The target is an HMA (heavy-metal-associated) domain-containing protein from Pedobacter antarcticus, with the sequence: MAPLENIETLSLPVLGMTCAACAGSVESIIGSQPGVNKAEVNYATQSVKILFRPDQVQPTTFQKAVQSIGYDLILDTESGKEKQSP

Its site consists of two helical stretches and adjoining strand and loop residues. The binder is an antibody Fv, which starts as: VH: QVQLVQSGAEVKKPGSSVKVSCKASGGSFRYALFSWVRQAPGQGLEWMGWITTYRGYINYAQKFQGRVIITADESSNTAYMELNSLKSEDTAVYYCAKLTFIADDDDDGRFFVALGIWGQGTMVTVSS VL: DIVLTQTPLSLPVSLGDQASISCRSSQSFLDSDGNANLHWYLQKPGQSPKLLIYKYPYRASGVPDRFSGSGSGTDFTLKISRVEAEDLGVYFCSQALDVLPFTFGAGTKLELK

Backbone model:
Amino acid sequence: MAPLENIETLSLPVLGMTCAACAGSVESIIGSQPGVNKAEVNYATQSVKILFRPDQVQPTTFQKAVQSIGYDLILDTESGKEKQSP
Amino acid sequence: QVQLVQSGAEVKKPGSSVKVSCKASGGSFRYALFSWVRQAPGQGLEWMGWITTYRGYINYAQKFQGRVIITADESSNTAYMELNSLKSEDTAVYYCAKLTFIADDDDDGRFFVALGIWGQGTMVTVSS
Amino acid sequence: DIVLTQTPLSLPVSLGDQASISCRSSQSFLDSDGNANLHWYLQKPGQSPKLLIYKYPYRASGVPDRFSGSGSGTDFTLKISRVEAEDLGVYFCSQALDVLPFTFGAGTKLELK
């Protein structure tokens, strides 16, 4: 894999997931967005870790995508925000 | 342009099993969701279950729980559906379909999901 | 479980006619904005279903202007103002809120008289 210079990492709460299969749908809808390198849901903590290119996609896109399948993604958390360049 | 190509028609005897393949091309397989839907002759569409390709999350329709096995293989970009203990009423066309994320082109910023891409179907005939 | 009931099951038309296809849900599934993730599929003879995207209350990009819809929380209608030959086939309504489970109506066959 070629080096990636401008990748951000977020870990955000997901509301409304009531089953482990729901985690898969959230991963799919976020991970399929252009500019996302990885999306992985932790069902035990009810959160998603997203590695993405901020010049290609914004967190509001993730929120809208998750909302479109009946869940919610909380963008405004004091502990969940993280910016990282690998 | 994503395409889904399914395996060919099969004729099966009651009590046997069938495994239908669905090979995806032209799109990303890693974060896909594939659904299986069947259609008996002259009848409507019946959802069987779905699988996500990332980590293999699965949801089966209650009617098929215990008889259907849905799998996916990222190395071959192929999803599979196996239906066991076949009966004559399982005679149907079996479709794979991929969930698509569709942006609303109005300026309201909404998105929705649908089964936007379908395979050509696989006829499975169960007869004595 | 959401049950989708379509009427009529068969709709004979002449080309150029107005057509109206109904889909009724056993439960309301409007989101907080009053939208429903309800879609219509068209299956032409000998073909797989194809998504004819109509998201209540909006018509999505790529749907011809002759298609329109209306509805309340449980009742949805797809209208075709002037039926063309390419519109013939079986129409299925479907809902996908939560993607679990996908629900289809029994279908409405739009066919020539």

Binder residues carry the prefix H: or L: for the heavy or light chain, and target residues carry none. Numbering is sequential along each chain and follows no antibody scheme. In the starting design, CDR-H1 and CDR-H2 cover the helix from Ala20 to Ser32 and the strand around Glu40, while CDR-H3 reaches the helix from Lys64 to Ile69. Every structure and effect described here is predicted by computation, not measured.

The first variant combines H:arginine 30 to leucine, H:tyrosine 54 to serine and H:phenylalanine 111 to proline, and is expected to hurt relative to the starting design. Beforehand, H:Arg30 grazes Asn37 and Lys38, H:Tyr54 lies against Glu27 and hydrogen-bonds to Glu40, and H:Phe111 rests on Lys64. The variant cannot be placed reliably on the target, and the loss cannot be assigned to any one mutation.

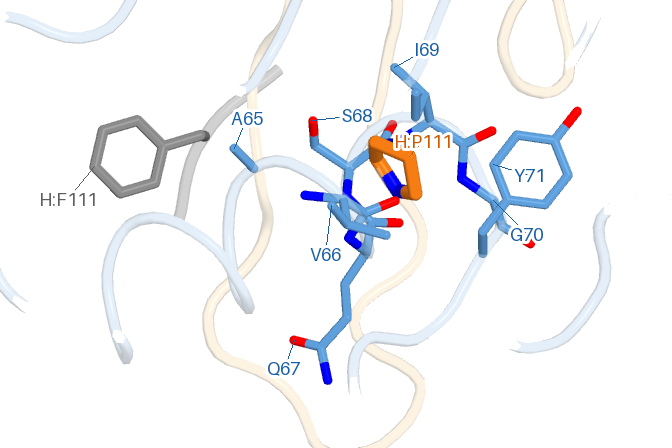
H:phenylalanine 111 to proline is laid onto the earlier pose beside Ala65 to Tyr71, with the old side chain gray, the new one orange and target residues blue. Here and below, any dashes link polar atoms that lie close in one sampled model; the description keeps to bonds found in a majority of the models.

Changing H:phenylalanine 111 to asparagine is expected to help. This CDR-H3 position sits against Lys64 both before and after, so the aromatic ring is dispensable for that contact. A polar side chain may simply suit the surroundings of a charged lysine better. The variant becomes the best design so far.

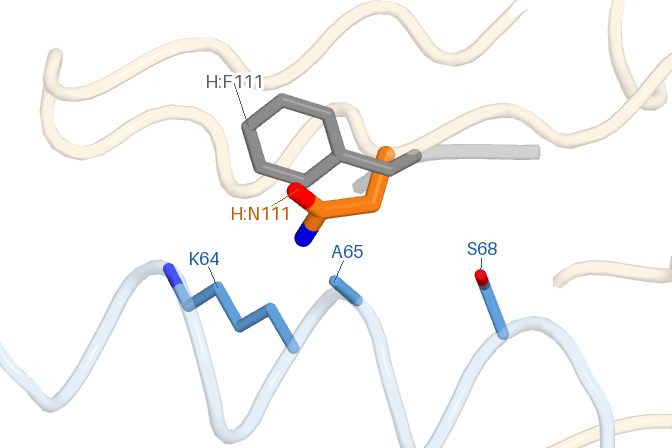
H:phenylalanine 111 to asparagine is shown with Lys64, Ala65 and Ser68.

On that background, H:tyrosine 57 to isoleucine is expected to hurt greatly. The CDR-H2 tyrosine covers Ala20, Ala21, Ala23 and Gly24, and without it no dependable arrangement of the complex emerges. Such small residues leave the helix surface open, and a broad ring probably covers it better than a short, branched side chain.

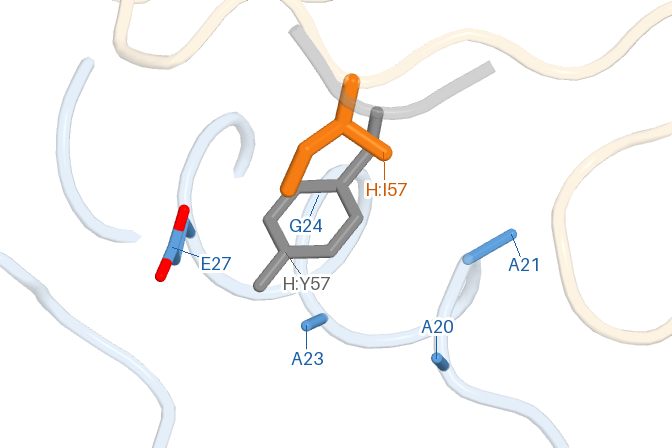
H:tyrosine 57 to isoleucine is shown with Ala20, Ala21, Ala23, Gly24 and Glu27.

Pairing H:arginine 55 to histidine with H:tyrosine 57 to threonine is also expected to hurt severely. H:Arg55 in CDR-H2 forms salt bridges with Glu27 and Glu40 and a hydrogen bond to the Val41 backbone. Histidine, shorter and mostly uncharged, is unlikely to reproduce these, although the variant's placement is too uncertain to tell. Since the ring of H:Tyr57 is lost too, the cost of removing the arginine is not isolated.

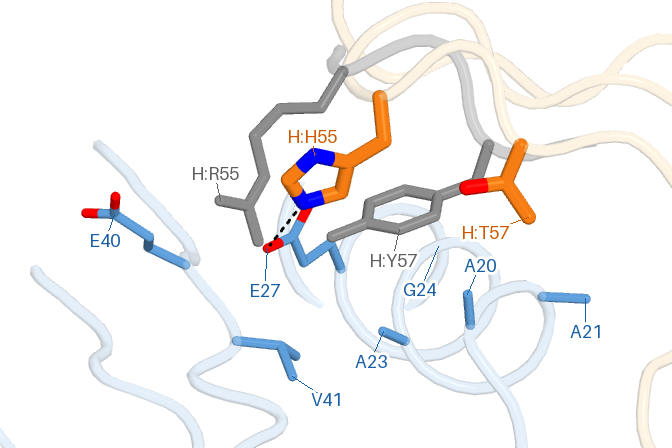
H:arginine 55 to histidine and H:tyrosine 57 to threonine appear with Ala20, Ala21, Gly24, Glu27, Glu40 and Val41.

The single mutation H:phenylalanine 101 to valine is expected to hurt. In the best design so far, this CDR-H3 ring touches Ile29, Gln33 and Ala65, spanning the two helical stretches. Valine keeps only Ile29, which suggests that the position needs reach as well as hydrophobic character.

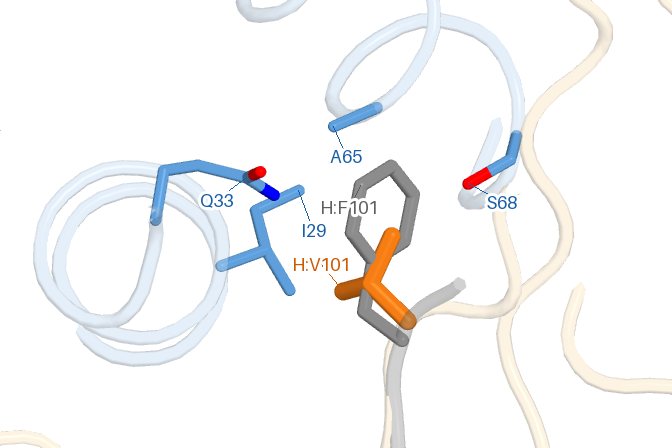
H:phenylalanine 101 to valine is shown with Ile29, Gln33, Ala65 and Ser68.

Mutating H:tyrosine 31 to alanine is expected to hurt badly. The CDR-H1 tyrosine nestles among Glu27, Ser28, Gly31, Ser32 and Ala39, and hydrogen-bonds to the Ala39 backbone, so it engages helix and strand at once. A methyl group can supply neither that surface nor that bond, which may be why the variant has no well-defined binding mode.

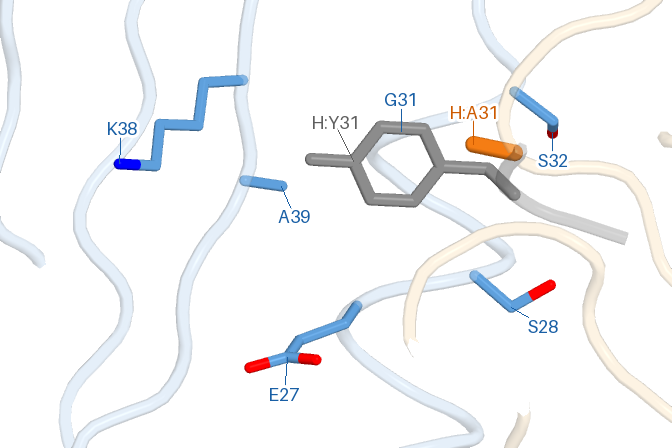
H:tyrosine 31 to alanine is shown with Glu27, Ser28, Gly31, Ser32 and Ala39.

Together, H:threonine 52 to leucine, H:asparagine 111 to glutamine and H:valine 113 to glycine are expected to hurt greatly. The original residues meet Gly24, Lys64 and a patch of Ile29, Ser68 and Ile69, respectively. Leucine might crowd the close approach to Gly24, and glycine gives up a hydrophobic side chain. With no trustworthy structure for the variant, both explanations remain conjecture.

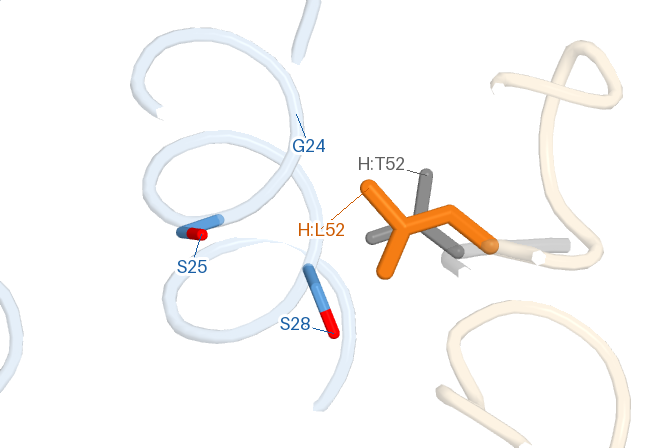
H:threonine 52 to leucine is shown with Gly24, Ser25 and Ser28.

In the light chain, L:aspartate 33 to leucine is expected to help. The CDR-L1 aspartate has no consistent partner on the target, whereas leucine settles against Gln67, and neighboring L:Ser32 gains a hydrogen bond to the Tyr71 backbone. Replacing a strongly hydrated carboxylate plausibly lets the loop lie closer to the target. The mutation is carried forward alongside H:Asn111.

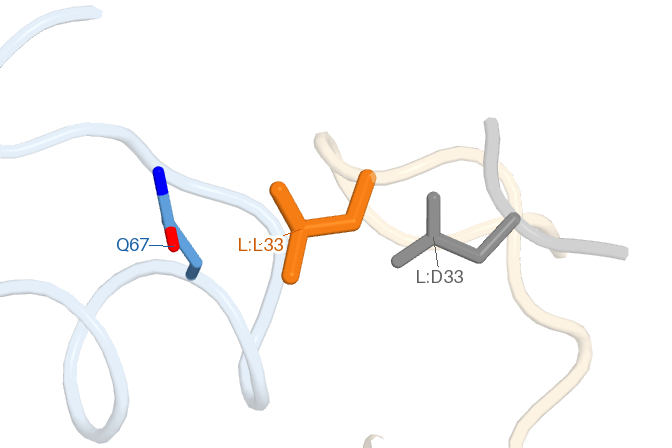
L:aspartate 33 to leucine is shown with Gln67, the old binder laid onto the new pose.

A variant with H:tyrosine 31 to histidine, H:tyrosine 57 to leucine and L:serine 32 to tryptophan is expected to hurt severely. It replaces two tyrosines that lie along the first helix, as well as the serine bonded to Tyr71, and its position on the target is unresolved. The result agrees with the earlier single mutations of those tyrosines, but says little about tryptophan alone.

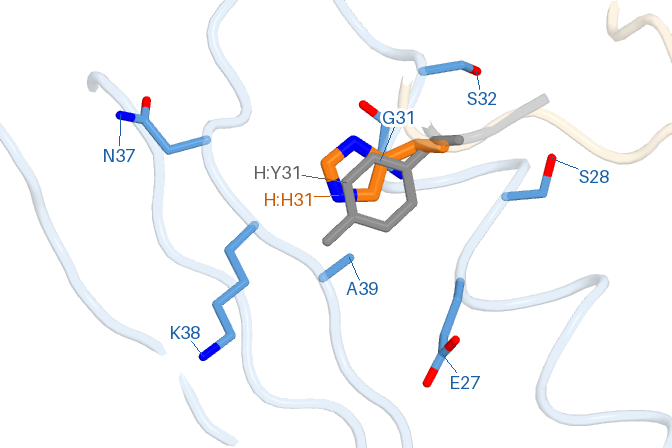
H:tyrosine 31 to histidine is shown with Glu27, Ser28, Gly31, Ser32 and Asn37 to Ala39.

The combination of H:leucine 33 to glutamine and H:aspartate 104 to glutamate is expected to help. In CDR-H1, the leucine's contact with Ser25 becomes a hydrogen bond, a natural pairing of amide and hydroxyl. In CDR-H3, the backbone of H:Asp104 bonds to Lys64, which H:Glu104 only brushes. Elsewhere, H:Val113 loses Ile29, while L:Asp31 meets Ser68 and L:Ser32 adds packing and a backbone-to-backbone hydrogen bond with Gln67. Neither mutation can be credited separately, and both enter the best design so far.

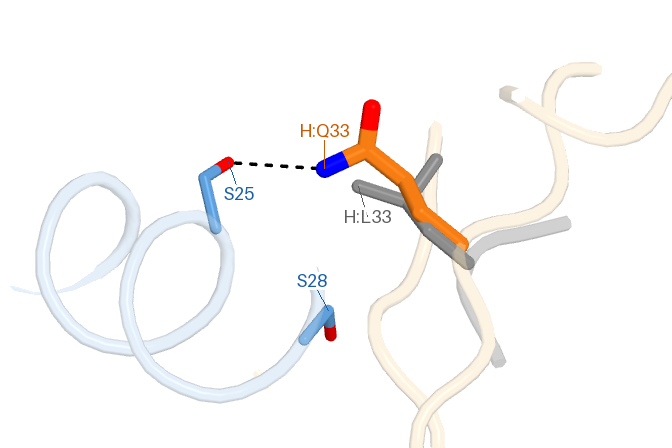
H:leucine 33 to glutamine is shown with Ser25 and Ser28.

Changing L:alanine 36 to isoleucine is expected to hurt. Neither residue makes lasting contact with the target, so the effect is probably indirect, with the added bulk shifting CDR-L1. L:Asp31 and L:Ser32 lose their hold on Ser68 and Gln67. New contacts, from H:Phe101 to Ser68, L:Leu33 to Asp72 and the L:Asp98 backbone to Tyr71, apparently do not compensate.

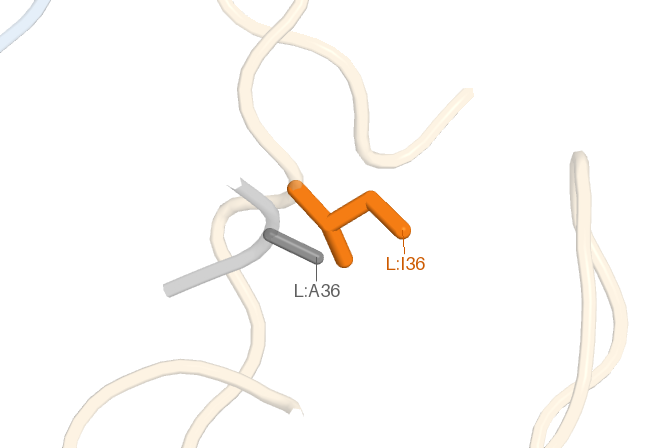
L:alanine 36 to isoleucine is shown, with no target residue near enough to draw.

The mutation H:aspartate 108 to glutamate is expected to make little difference. The CDR-H3 aspartate only skims Lys64, and glutamate finds no regular partner, as befits a peripheral position. H:Val113 also loses Ser68 without evident cost. The aspartate is retained.

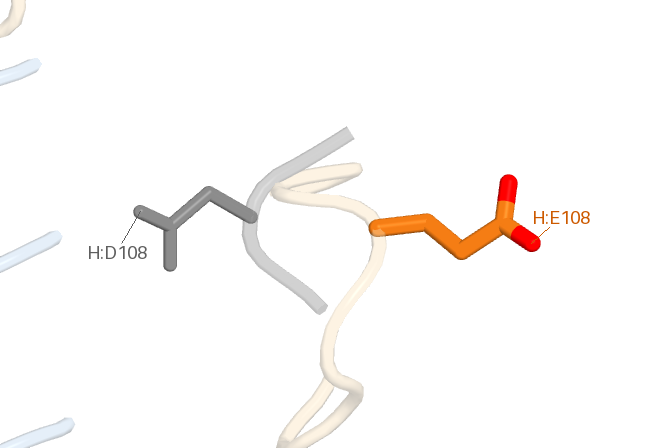
H:aspartate 108 to glutamate is shown with the old binder laid onto the new pose and no target residue near enough to draw.

Introduced together, H:glutamine 33 to isoleucine, H:arginine 110 to alanine and L:aspartate 98 to leucine are expected to help. H:Ile33 exchanges the hydrogen bond to Ser25 for packing against Ser28, while neither H:Arg110 nor H:Ala110 steadily engages the target. In CDR-L3, L:Asp98 bonds to Ser25, pairs its backbone with that of Ile69 and touches Tyr71, whereas L:Leu98 lies against Ser25 and Ile69. Adjacent L:Val99 takes over the backbone bond and also meets Gly70. Heavy-chain packing on Ala39, Ala65 and Ser68 recedes. Nonpolar cover may suit this region better than hydrogen bonds to Ser25, but the mutations are not separated, and all three are carried forward.

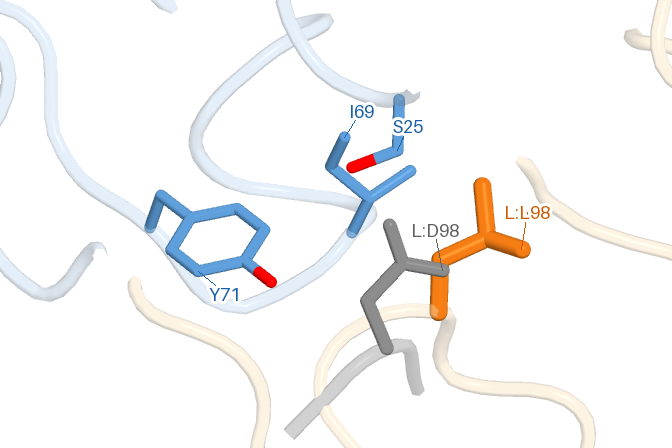
L:aspartate 98 to leucine is shown with Ser25, Ile69 and Tyr71.

The next variant joins H:tyrosine 54 to arginine, H:isoleucine 58 to threonine and L:leucine 98 to lysine, and is expected to hurt greatly. H:Arg54 gains a salt bridge with Glu27 and a bond to the Ala39 backbone, but gives up Glu40 and brings positive charge near Lys38. H:Thr58 grazes Ala21, as isoleucine does. L:Lys98 leaves Ser25, runs along Ile69, Gly70 and Tyr71, and takes the Ile69 backbone bond from L:Val99. A new salt bridge is thus no guarantee of a better predicted interface.

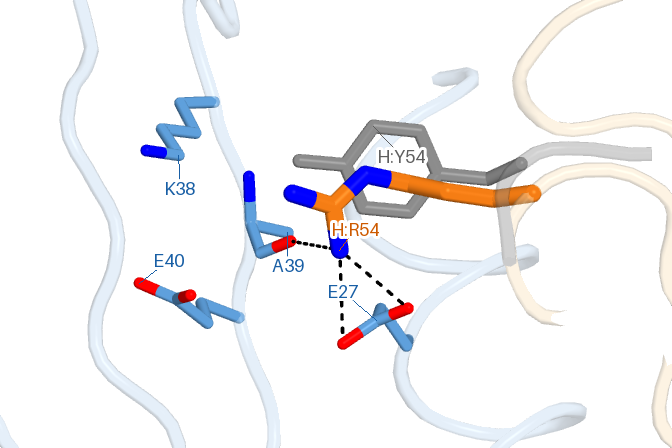
H:tyrosine 54 to arginine is shown with Glu27, Lys38, Ala39 and Glu40.

Made alone, H:tyrosine 54 to arginine is expected to hurt. The arginine again sits near Lys38, this time without a salt bridge. The tyrosine's contacts with Glu27 and Glu40 disappear, as does the packing of H:Arg55 on Glu40 and of L:Leu98 on Ser25. Repulsion and lost packing are the likely causes. The larger loss in the preceding variant suggests that one or both of its other mutations add to the damage.

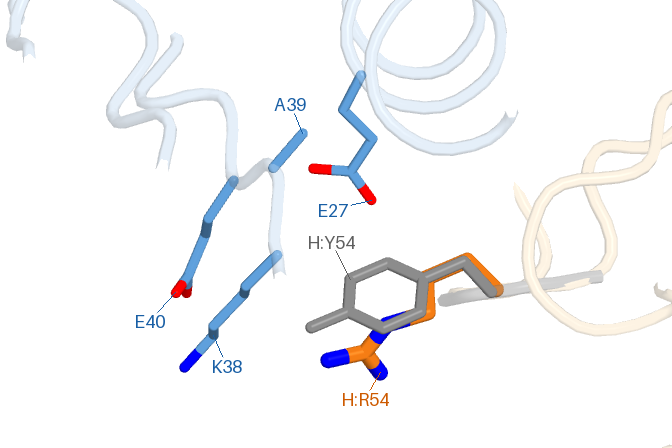
The single mutation H:tyrosine 54 to arginine appears with Glu27, Lys38, Ala39 and Glu40.

Mutating H:asparagine 111 to arginine is expected to be roughly neutral. Contact with Lys64 gives way to glancing approaches to Gln33 and Ser68, and L:Leu33 picks up Ser68. The position seems to accept more than one polar residue, and the asparagine stays.

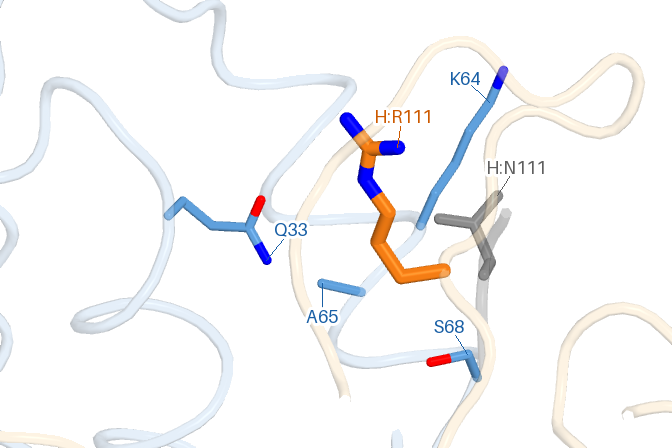
H:asparagine 111 to arginine is shown with Gln33, Lys64, Ala65 and Ser68.

The best design overall differs from the start by H:Ile33, H:Glu104, H:Ala110, H:Asn111, L:Leu33 and L:Leu98. Together these mutations are expected to help greatly, and the interface is predicted with confidence. The sequence is: VH: QVQLVQSGAEVKKPGSSVKVSCKASGGSFRYAIFSWVRQAPGQGLEWMGWITTYRGYINYAQKFQGRVIITADESSNTAYMELNSLKSEDTAVYYCAKLTFIAEDDDDGANFVALGIWGQGTMVTVSS VL: DIVLTQTPLSLPVSLGDQASISCRSSQSFLDSLGNANLHWYLQKPGQSPKLLIYKYPYRASGVPDRFSGSGSGTDFTLKISRVEAEDLGVYFCSQALLVLPFTFGAGTKLELK

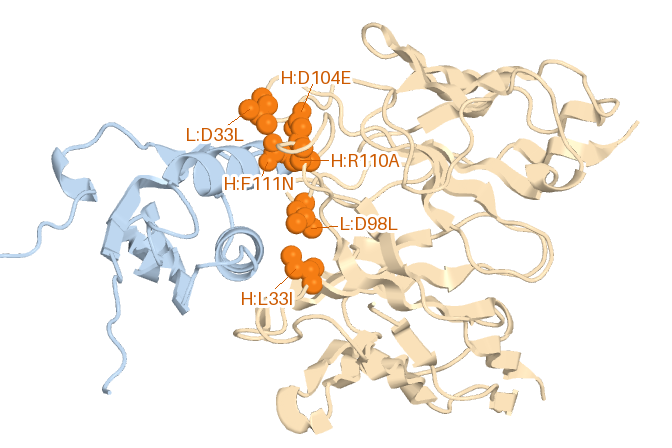
The whole final complex is shown with the target pale blue, the binder pale orange and the side chains that differ from the start as orange spheres.

Against this target, the predictions favor an aromatic heavy-chain core, with H:Tyr31 spanning the first helix and the Ala39 backbone and H:Tyr57 covering the alanine- and glycine-rich patch. They favor H:Tyr54 beside Glu27 and Glu40, and a large hydrophobic residue such as H:Phe101, although the latter has no steady contact in the final model. H:Arg55 against the glutamates, compact H:Thr52 over Gly24 and H:Val113 on Ile69 also appear worth keeping, on the weaker evidence of combined mutations.

Around this core, the predictions prefer a polar residue such as H:Asn111 near Lys64 and nonpolar L:Leu33 against Gln67, with L:Ser32 and L:Val99 bonding to the target backbone between Gln67 and Tyr71. Nonpolar H:Ile33 and L:Leu98 are favored as part of a group. They disfavor smaller replacements for the core aromatic residues, positive charge next to Lys38, and added bulk in place of L:Ala36.